# Varying a minibinder against a HIT domain-containing protein

Our target was a HIT domain-containing protein: MDCLFCKIINGEVPAQVVYEDKSVLAFLDLFPSNPGHVLVVPKKHCENLLDASGEDLRSLISVIPKIATAALKSVECEGFNLAVNNGQVAGQVIPHLHFHIVPRIEGDGHELFHGTRAKVEDLEEIKEKLRRNLSA

We began with this minibinder: NDNEIIKINADGKIYEMTRGEWENYKEMVELLMKDNGYKDPSKEEIEDYAKVAVELFYDQMKEKMKELAQ

This is the structural model for those sequences.
């Protein structure tokens, strides 16, 4: 198996592990966006959110708040981002589902998505397309 | 030669490892850098960060190898 995160999970590649249970592993990002940046992964290999089973998704989301709380306490900050990149176009390079927990500090220089002004017609069109695809 | 023993200087300390082990450190670091938005990390950037991984994990990996040899 050529997946880096699978190798970390089975012990072939070392990591700074901070949490582990039957379904989930969490370890420090070696290139943190801020101190306390944690990666949270399912032990069962899947590529992104769209590939994950409902059971694995529930296991991940059930422990993420605990891990985030510990990270905030450890680095003494009060907020964090939870992010997941799904697909190469969104910046996913390692094809194993992983959530980023990034503690945030006022003035840390990181920017989020910037919105733009929308046209009402475009919003109504997209709303209808989404509702159709969710009903299929 | 992946089995060749080489010396890596990280923060003034010398770490002995195989060339294959060093290449594995570099490969891991490059993937993580790219996953964190580094568009085109240079060879020097990759090696500098790989030394951080060596400093963090060298003793752990060598202890694991001793356990497997027993």
């Amino acid at each position: 198996m050529d997946c880096l995160f699978c190798k970390i999970i089975n012990g072939e590649v070392p990591a700074q592990v901070v949490y582990e249970d039957k379904s989930v592993l969490a370890f420090l990002d070696l290139f943190p966006s801020n101190p306390g940046h944690v990666l949270v992964v399912p032990k069962k290999h899947c590529e992104n959110l769209l590939d994950a089973s409902g059971e694995d998704l529930r296991s991940l989301i059930s422990v993420i708040p605990k891990i985030a709380t510990a990270a905030l306490k450890s680095v003494e900050c009060e907020g964090f981002n939870l992010a997941v990149n799904n697909g190469q176009v969104a910046g996913q390079v390692i094809p194993h589902l992983h959530f980023h927990i990034v503690p945030r500090i006022e003035g840390d220089g990181h920017e989020l998505f910037h919105g733009t002004r929308a046209k009402v017609e475009d919003l109504e069109e997209i709303k209808e397309k989404l509702r159709r695809n969710l009903s299929a | 030669n992946d089995n060749e023993i080489i010396k890596i200087n990280a923060d003034g300390k010398i770490y002995e490892m195989t060339r294959g082990e060093w290449e594995n450190y570099k490969e891991m670091v490059e993937l993580l850098m790219k996953d964190n938005g580094y568009k085109d990390p240079s060879k020097e950037e990759i090696e500098d960060y790989a030394k951080v991984a060596v400093e963090l994990f060298y003793d752990q990996m060598k202890e694991k190898m001793k356990e497997l040899a027993q």

Every structure here was predicted, and every effect came from comparing computed interfaces rather than from measurement.

## The binder's first helix

The first variant changed K to L at position 34 and N to H at position 36. The lysine had rested against target V93, and the asparagine had hydrogen-bonded to target D29. This variant was predicted to be a worse binder than the starting design, which remained our template, the best design so far. No reliable pose emerged, so contacts could not tell us why.

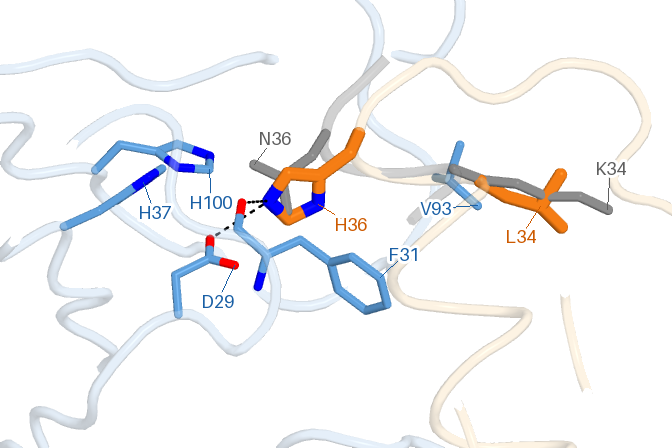
K to L at binder position 34 and N to H at 36 near target D29, F31 and V93, with old side chains gray, new ones orange and target residues blue. These views use one predicted model apiece and draw its polar contacts as dashes; a bond that most other predictions lack is treated as absent in the text.

Next came L to V at position 31 and A to R at position 53. The leucine had lain against target L4 and I94, while the alanine had grazed target L30. The modelled complex was far less stable, and its arrangement was uncertain. Valine may have fallen short of its nonpolar partners, or arginine may have crowded the interface.

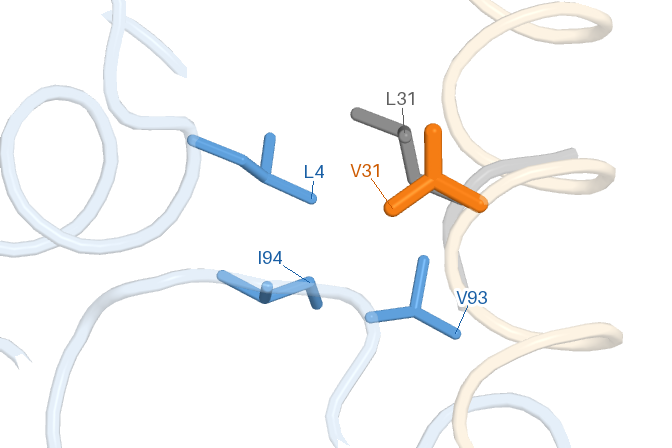
L to V at binder position 31, with target L4, V93 and I94.

We then had V to I at position 29 and L to W at position 32. Both old residues had touched target F31, and the leucine also met target L4, F5 and L30. Predicted binding remained comparable, so the template stood. Those contacts survived, and tryptophan added target I8, F27, L39 and a hydrogen bond to D29. Binder L31 lost target L4, however, perhaps offsetting the extra packing.

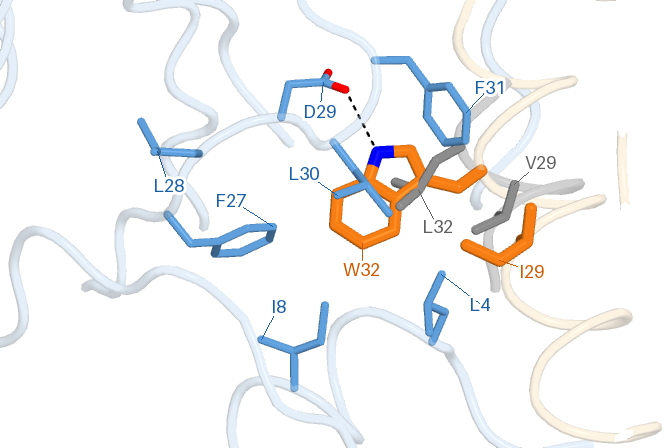
L to W at binder position 32 and V to I at 29, with target L4, I8, F27, D29, L30 and F31.

## Target F31 and the loop from G11 to Q16

On the second helix, a single mutation changed Y to N at position 49, where tyrosine had leaned on target F31. The variant was a better binder in the prediction and became the template. Asparagine touched the same ring. A smaller, polar side chain may have fitted more comfortably, though the contacts alone did not explain the gain.

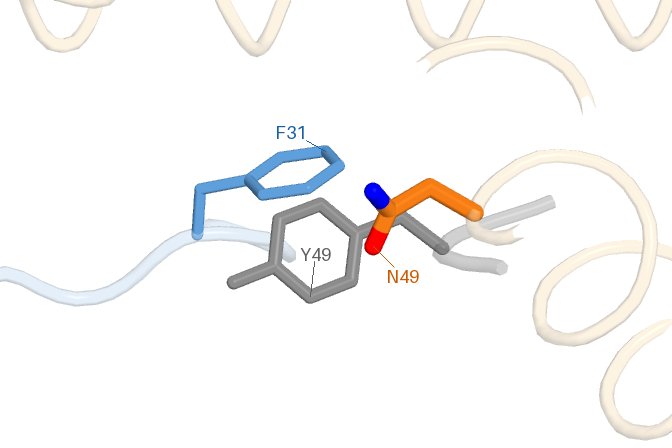
Y to N at binder position 49, beside target F31.

Farther along came K to I at position 64 and E to R at position 67. The lysine had touched target G11, and the glutamate had no steady partner. The computed complex was more stable, and both mutations were carried forward. Isoleucine lay along target G11, E12, V13 and P14, arginine hydrogen-bonded to the G11 backbone, and binder L68 reached target E12. Together they probably held this loop more fully.

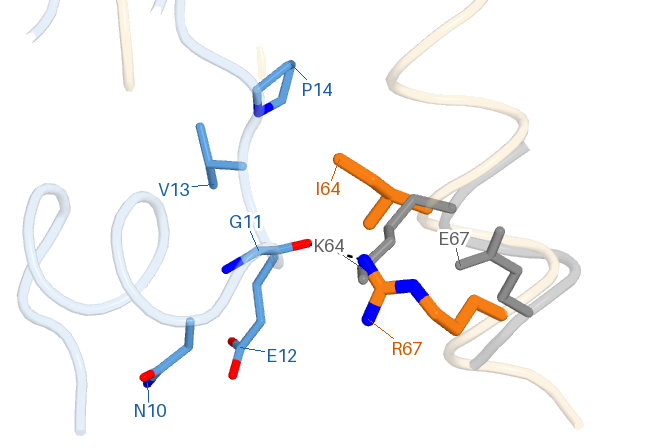
K to I at binder position 64 and E to R at 67, along target N10 to P14.

The next variant changed L to A at position 32 and F to V at position 57. The leucine had contacted target L4, F5, L30 and F31, and the phenylalanine target P14, A15, Q16 and L30. Predicted binding deteriorated sharply. Alanine kept only target F31 and valine only target P14, while binder M61 and L68 lost their contacts. New contacts from binder M28 and Q60 apparently could not replace so much nonpolar packing.

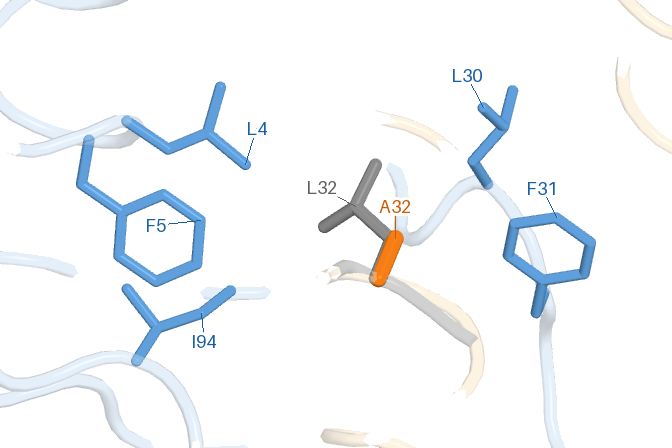
L to A at binder position 32, with target L4, F5, L30, F31 and I94.

Then came L to E at position 31 and I to R at position 64. In this template the leucine had touched target I94, and the isoleucine target G11 through P14. The variant was expected to be a far worse binder. Glutamate met target L4 instead, and arginine made only a hydrogen bond to the target's G11 backbone, a bond that binder R67 lost. Charged groups were probably poor substitutes for nonpolar packing at one or both sites.

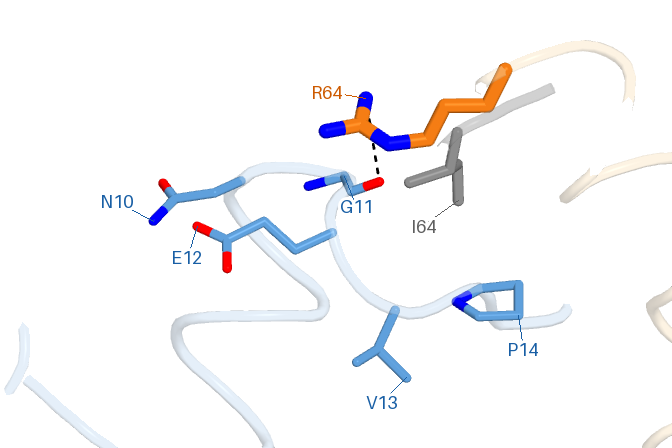
I to R at binder position 64, beside target N10 to P14.

Another pair was M to H at position 33 and R to A at position 67. Methionine had touched target F31, and arginine had bonded to the target's G11 backbone. The modelled complex was less stable. Histidine still met the ring, but alanine had no lasting contact, and binder Y38 and L68 let go of target F31 and E12, respectively. Loosening at either end could have been responsible.

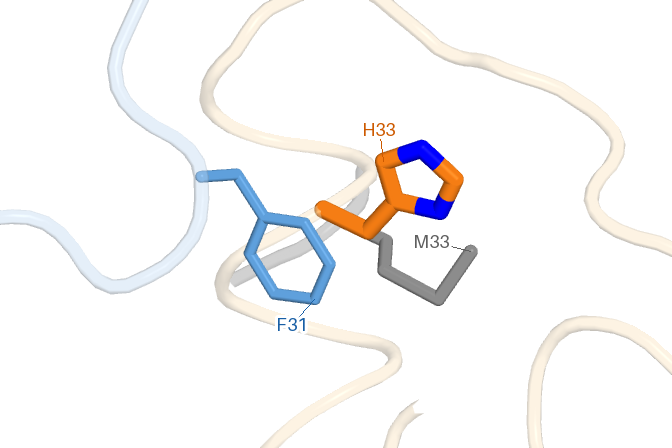
M to H at binder position 33, beside target F31.

## Around target V93, H98 and D29

We turned next to D to F at position 35 and L to N at position 56. The aspartate had nestled against target V93 and I94, hydrogen-bonding to their backbone and to target H98. The leucine had only brushed target Q16 and L30. Computed binding deteriorated greatly, leaving no dependable pose. Phenylalanine's side chain could not make those hydrogen bonds, a plausible cause, although the other mutation may have contributed.

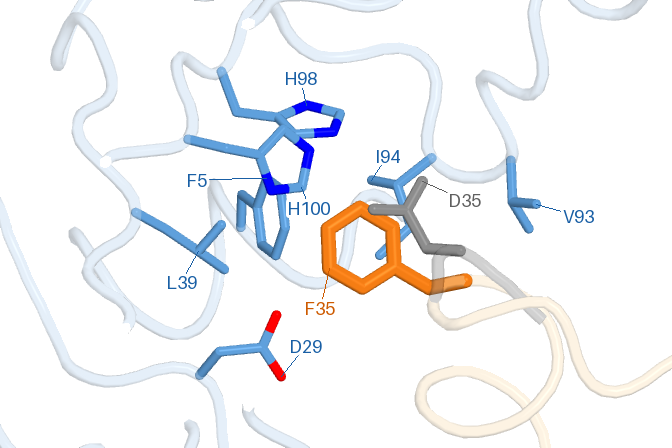
D to F at binder position 35, with target residues including V93, I94 and H98.

The following variant combined N to L at position 36 with I to W at position 64. Asparagine had bonded to target D29 and touched target F31, while isoleucine had lined target G11 through P14. This was predicted to be a much worse binder than the template. It could not be placed with confidence, so excess bulk at either site was only a guess.

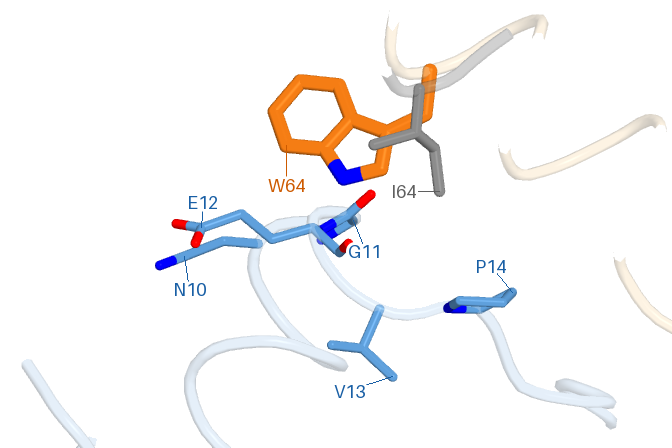
I to W at binder position 64, with target N10 to P14.

D to T at position 35 came alone, replacing the aspartate that bonded to target V93, I94 and H98. The predicted complex was far less stable. Threonine touched target I94 but made none of the hydrogen bonds, and binder L32 lost target F5. Being polar was apparently not enough, and the short, branched side chain probably could not reach those partners.

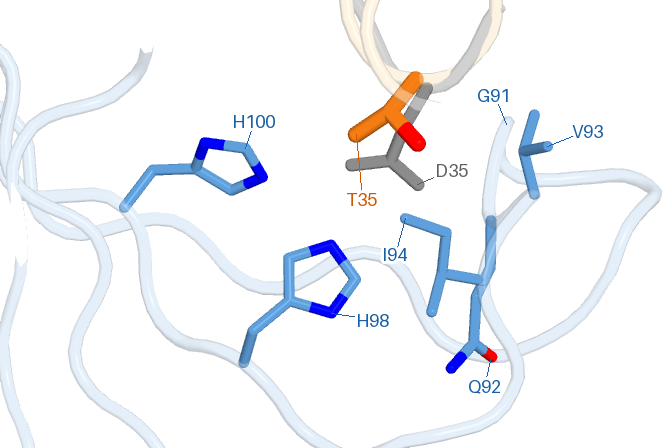
D to T at binder position 35, with target G91 to I94, H98 and H100.

## Across both binder helices

Back beside target F31, the asparagine touching that ring was changed, N to Q at position 49. Predicted binding remained comparable, and the template kept asparagine. Glutamine made the same contact, suggesting that either amide suited this spot.

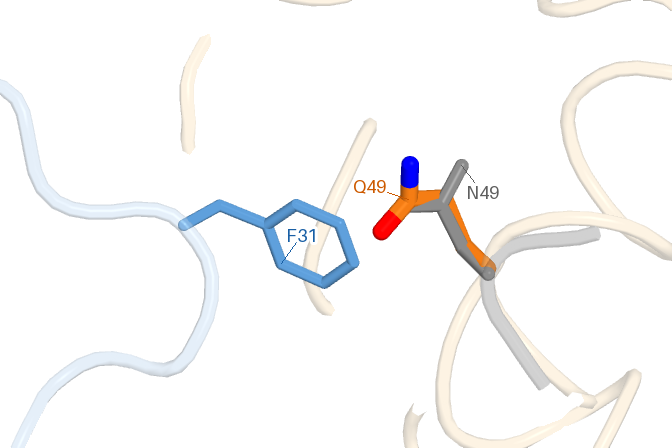
N to Q at binder position 49, next to target F31.

Next were Q to Y at position 60 and L to K at position 68. Glutamine had rested on target P14 and leucine on target E12. The variant was a far worse binder in the model. Tyrosine kept P14 and bonded to the target's G11 backbone, and lysine formed a salt bridge with target E12. But binder I64 lost target E12 and V13, and binder F57 lost target L30. The new polar contacts seemed to cost more valuable packing.

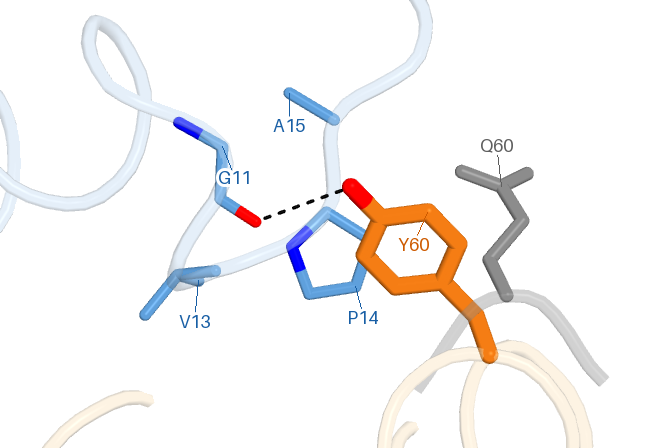
Q to Y at binder position 60, with target G11, V13, P14 and A15.

Two neighbors then changed, D to Q at position 35 and N to A at position 36. Aspartate had bonded to target V93, I94 and H98, while asparagine had bonded to target D29 and touched F31. The computed complex was about equally stable, and the template stayed. Glutamine preserved aspartate's bonds and added one to the target's G91 backbone, which may explain why it fared differently from threonine. Alanine kept only target F31, suggesting that the D29 bond was dispensable.

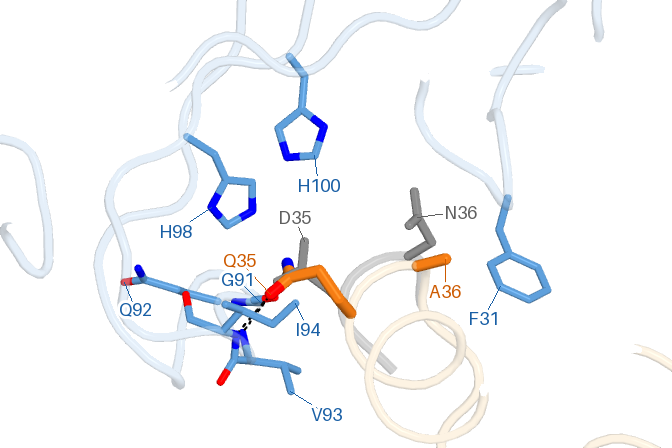
D to Q at binder position 35 and N to A at 36, with target F31, G91 to I94 and H98.

N to A at position 36 appeared again, now with N to I at position 24. Binder N36 had engaged target D29 and F31, whereas binder N24 had no consistent contact. Predicted binding improved greatly, and this became the template. Alanine retained target F31, isoleucine just grazed target V13, and binder M28 gained contact with that valine. A more nonpolar surface there may have helped, as might a smaller residue at 36, but neither mutation was tested alone.

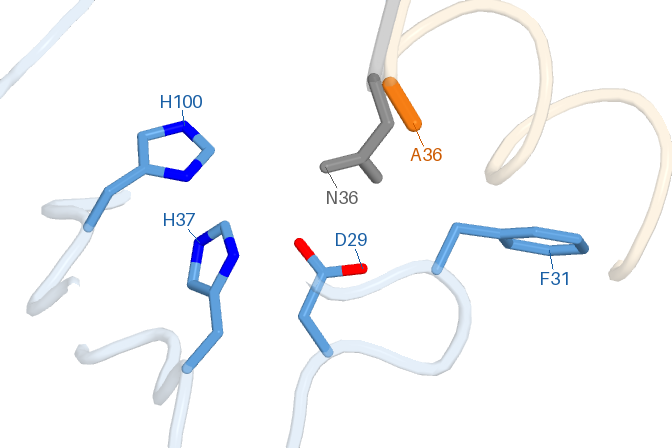
N to A at binder position 36, with target D29, F31, H37 and H100.

We then saw Q to E at position 60 and M to Q at position 65. Glutamine had sat against target P14, and methionine had skimmed target E12. The variant was predicted to be about as good a binder as the template and was not kept. Both contacts persisted, suggesting some tolerance for side chains of similar size.

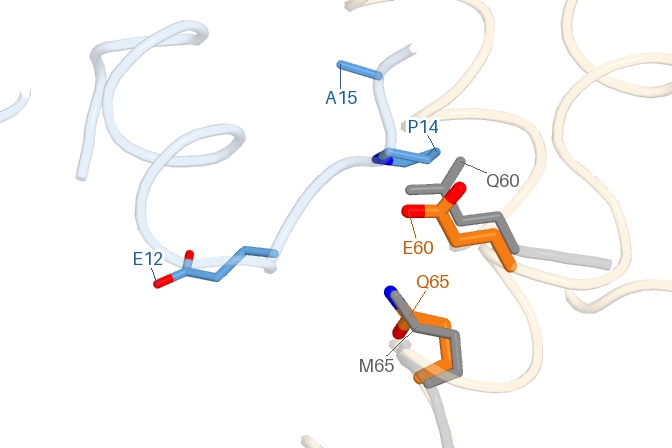
Q to E at binder position 60 and M to Q at 65, with target E12, P14 and A15.

D to E at position 48 came with K to Q at position 62. Neither old residue had steadily touched the target. The modelled complex was about as stable as before, leaving the template unchanged. The replacements also stayed clear of the target, which probably explained the result.

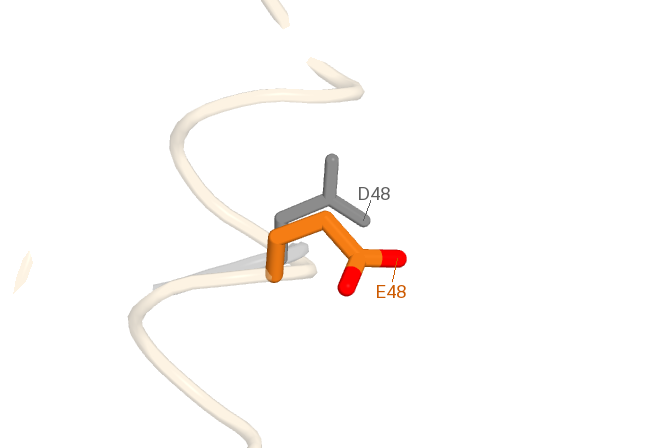
D to E at binder position 48, with no target residue near enough to draw.

## The whole interface

The best design carried N to I at position 24, N to A at 36, Y to N at 49, K to I at 64 and E to R at 67. It had a confidently modelled interface and was predicted to bind far better than the start.

Its sequence was: NDNEIIKINADGKIYEMTRGEWEIYKEMVELLMKDAGYKDPSKEEIEDNAKVAVELFYDQMKEIMKRLAQ

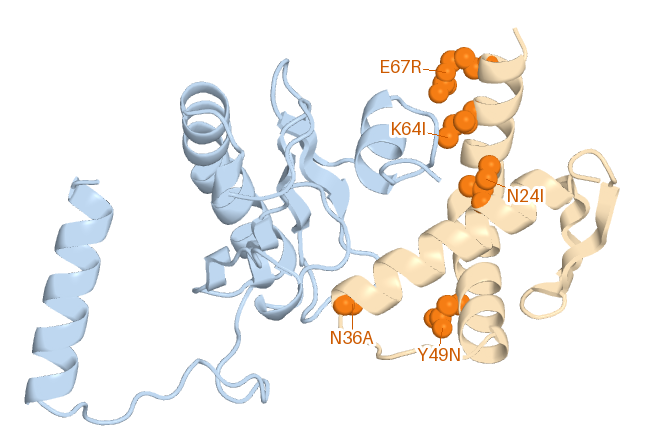
The final complex, with the target pale blue, the binder pale orange and side chains that differ from the start as orange spheres.

So what did this target want? The predictions favored a nonpolar core, with binder L31 against target L4 and I94, binder L32 against target L4, F5, L30 and F31, and binder F57 across target P14 to Q16 and L30. Variants that shrank these residues or put a charge at 31 fared badly, though each carried two mutations. At binder position 35, the predictions favored aspartate or glutamine, able to hydrogen-bond to target H98 and the V93 and I94 backbone, over threonine or, less certainly, phenylalanine.

Beside target F31, they favored an amide over tyrosine at binder position 49, and apparently a small residue at 36, best seen as alanine paired with isoleucine at 24. Along target G11 to P14, they favored binder I64 and R67 together, supported by L68. Finally, they argued against trading this packing for extra hydrogen bonds or salt bridges, since new contacts did not reliably mean stronger predicted binding.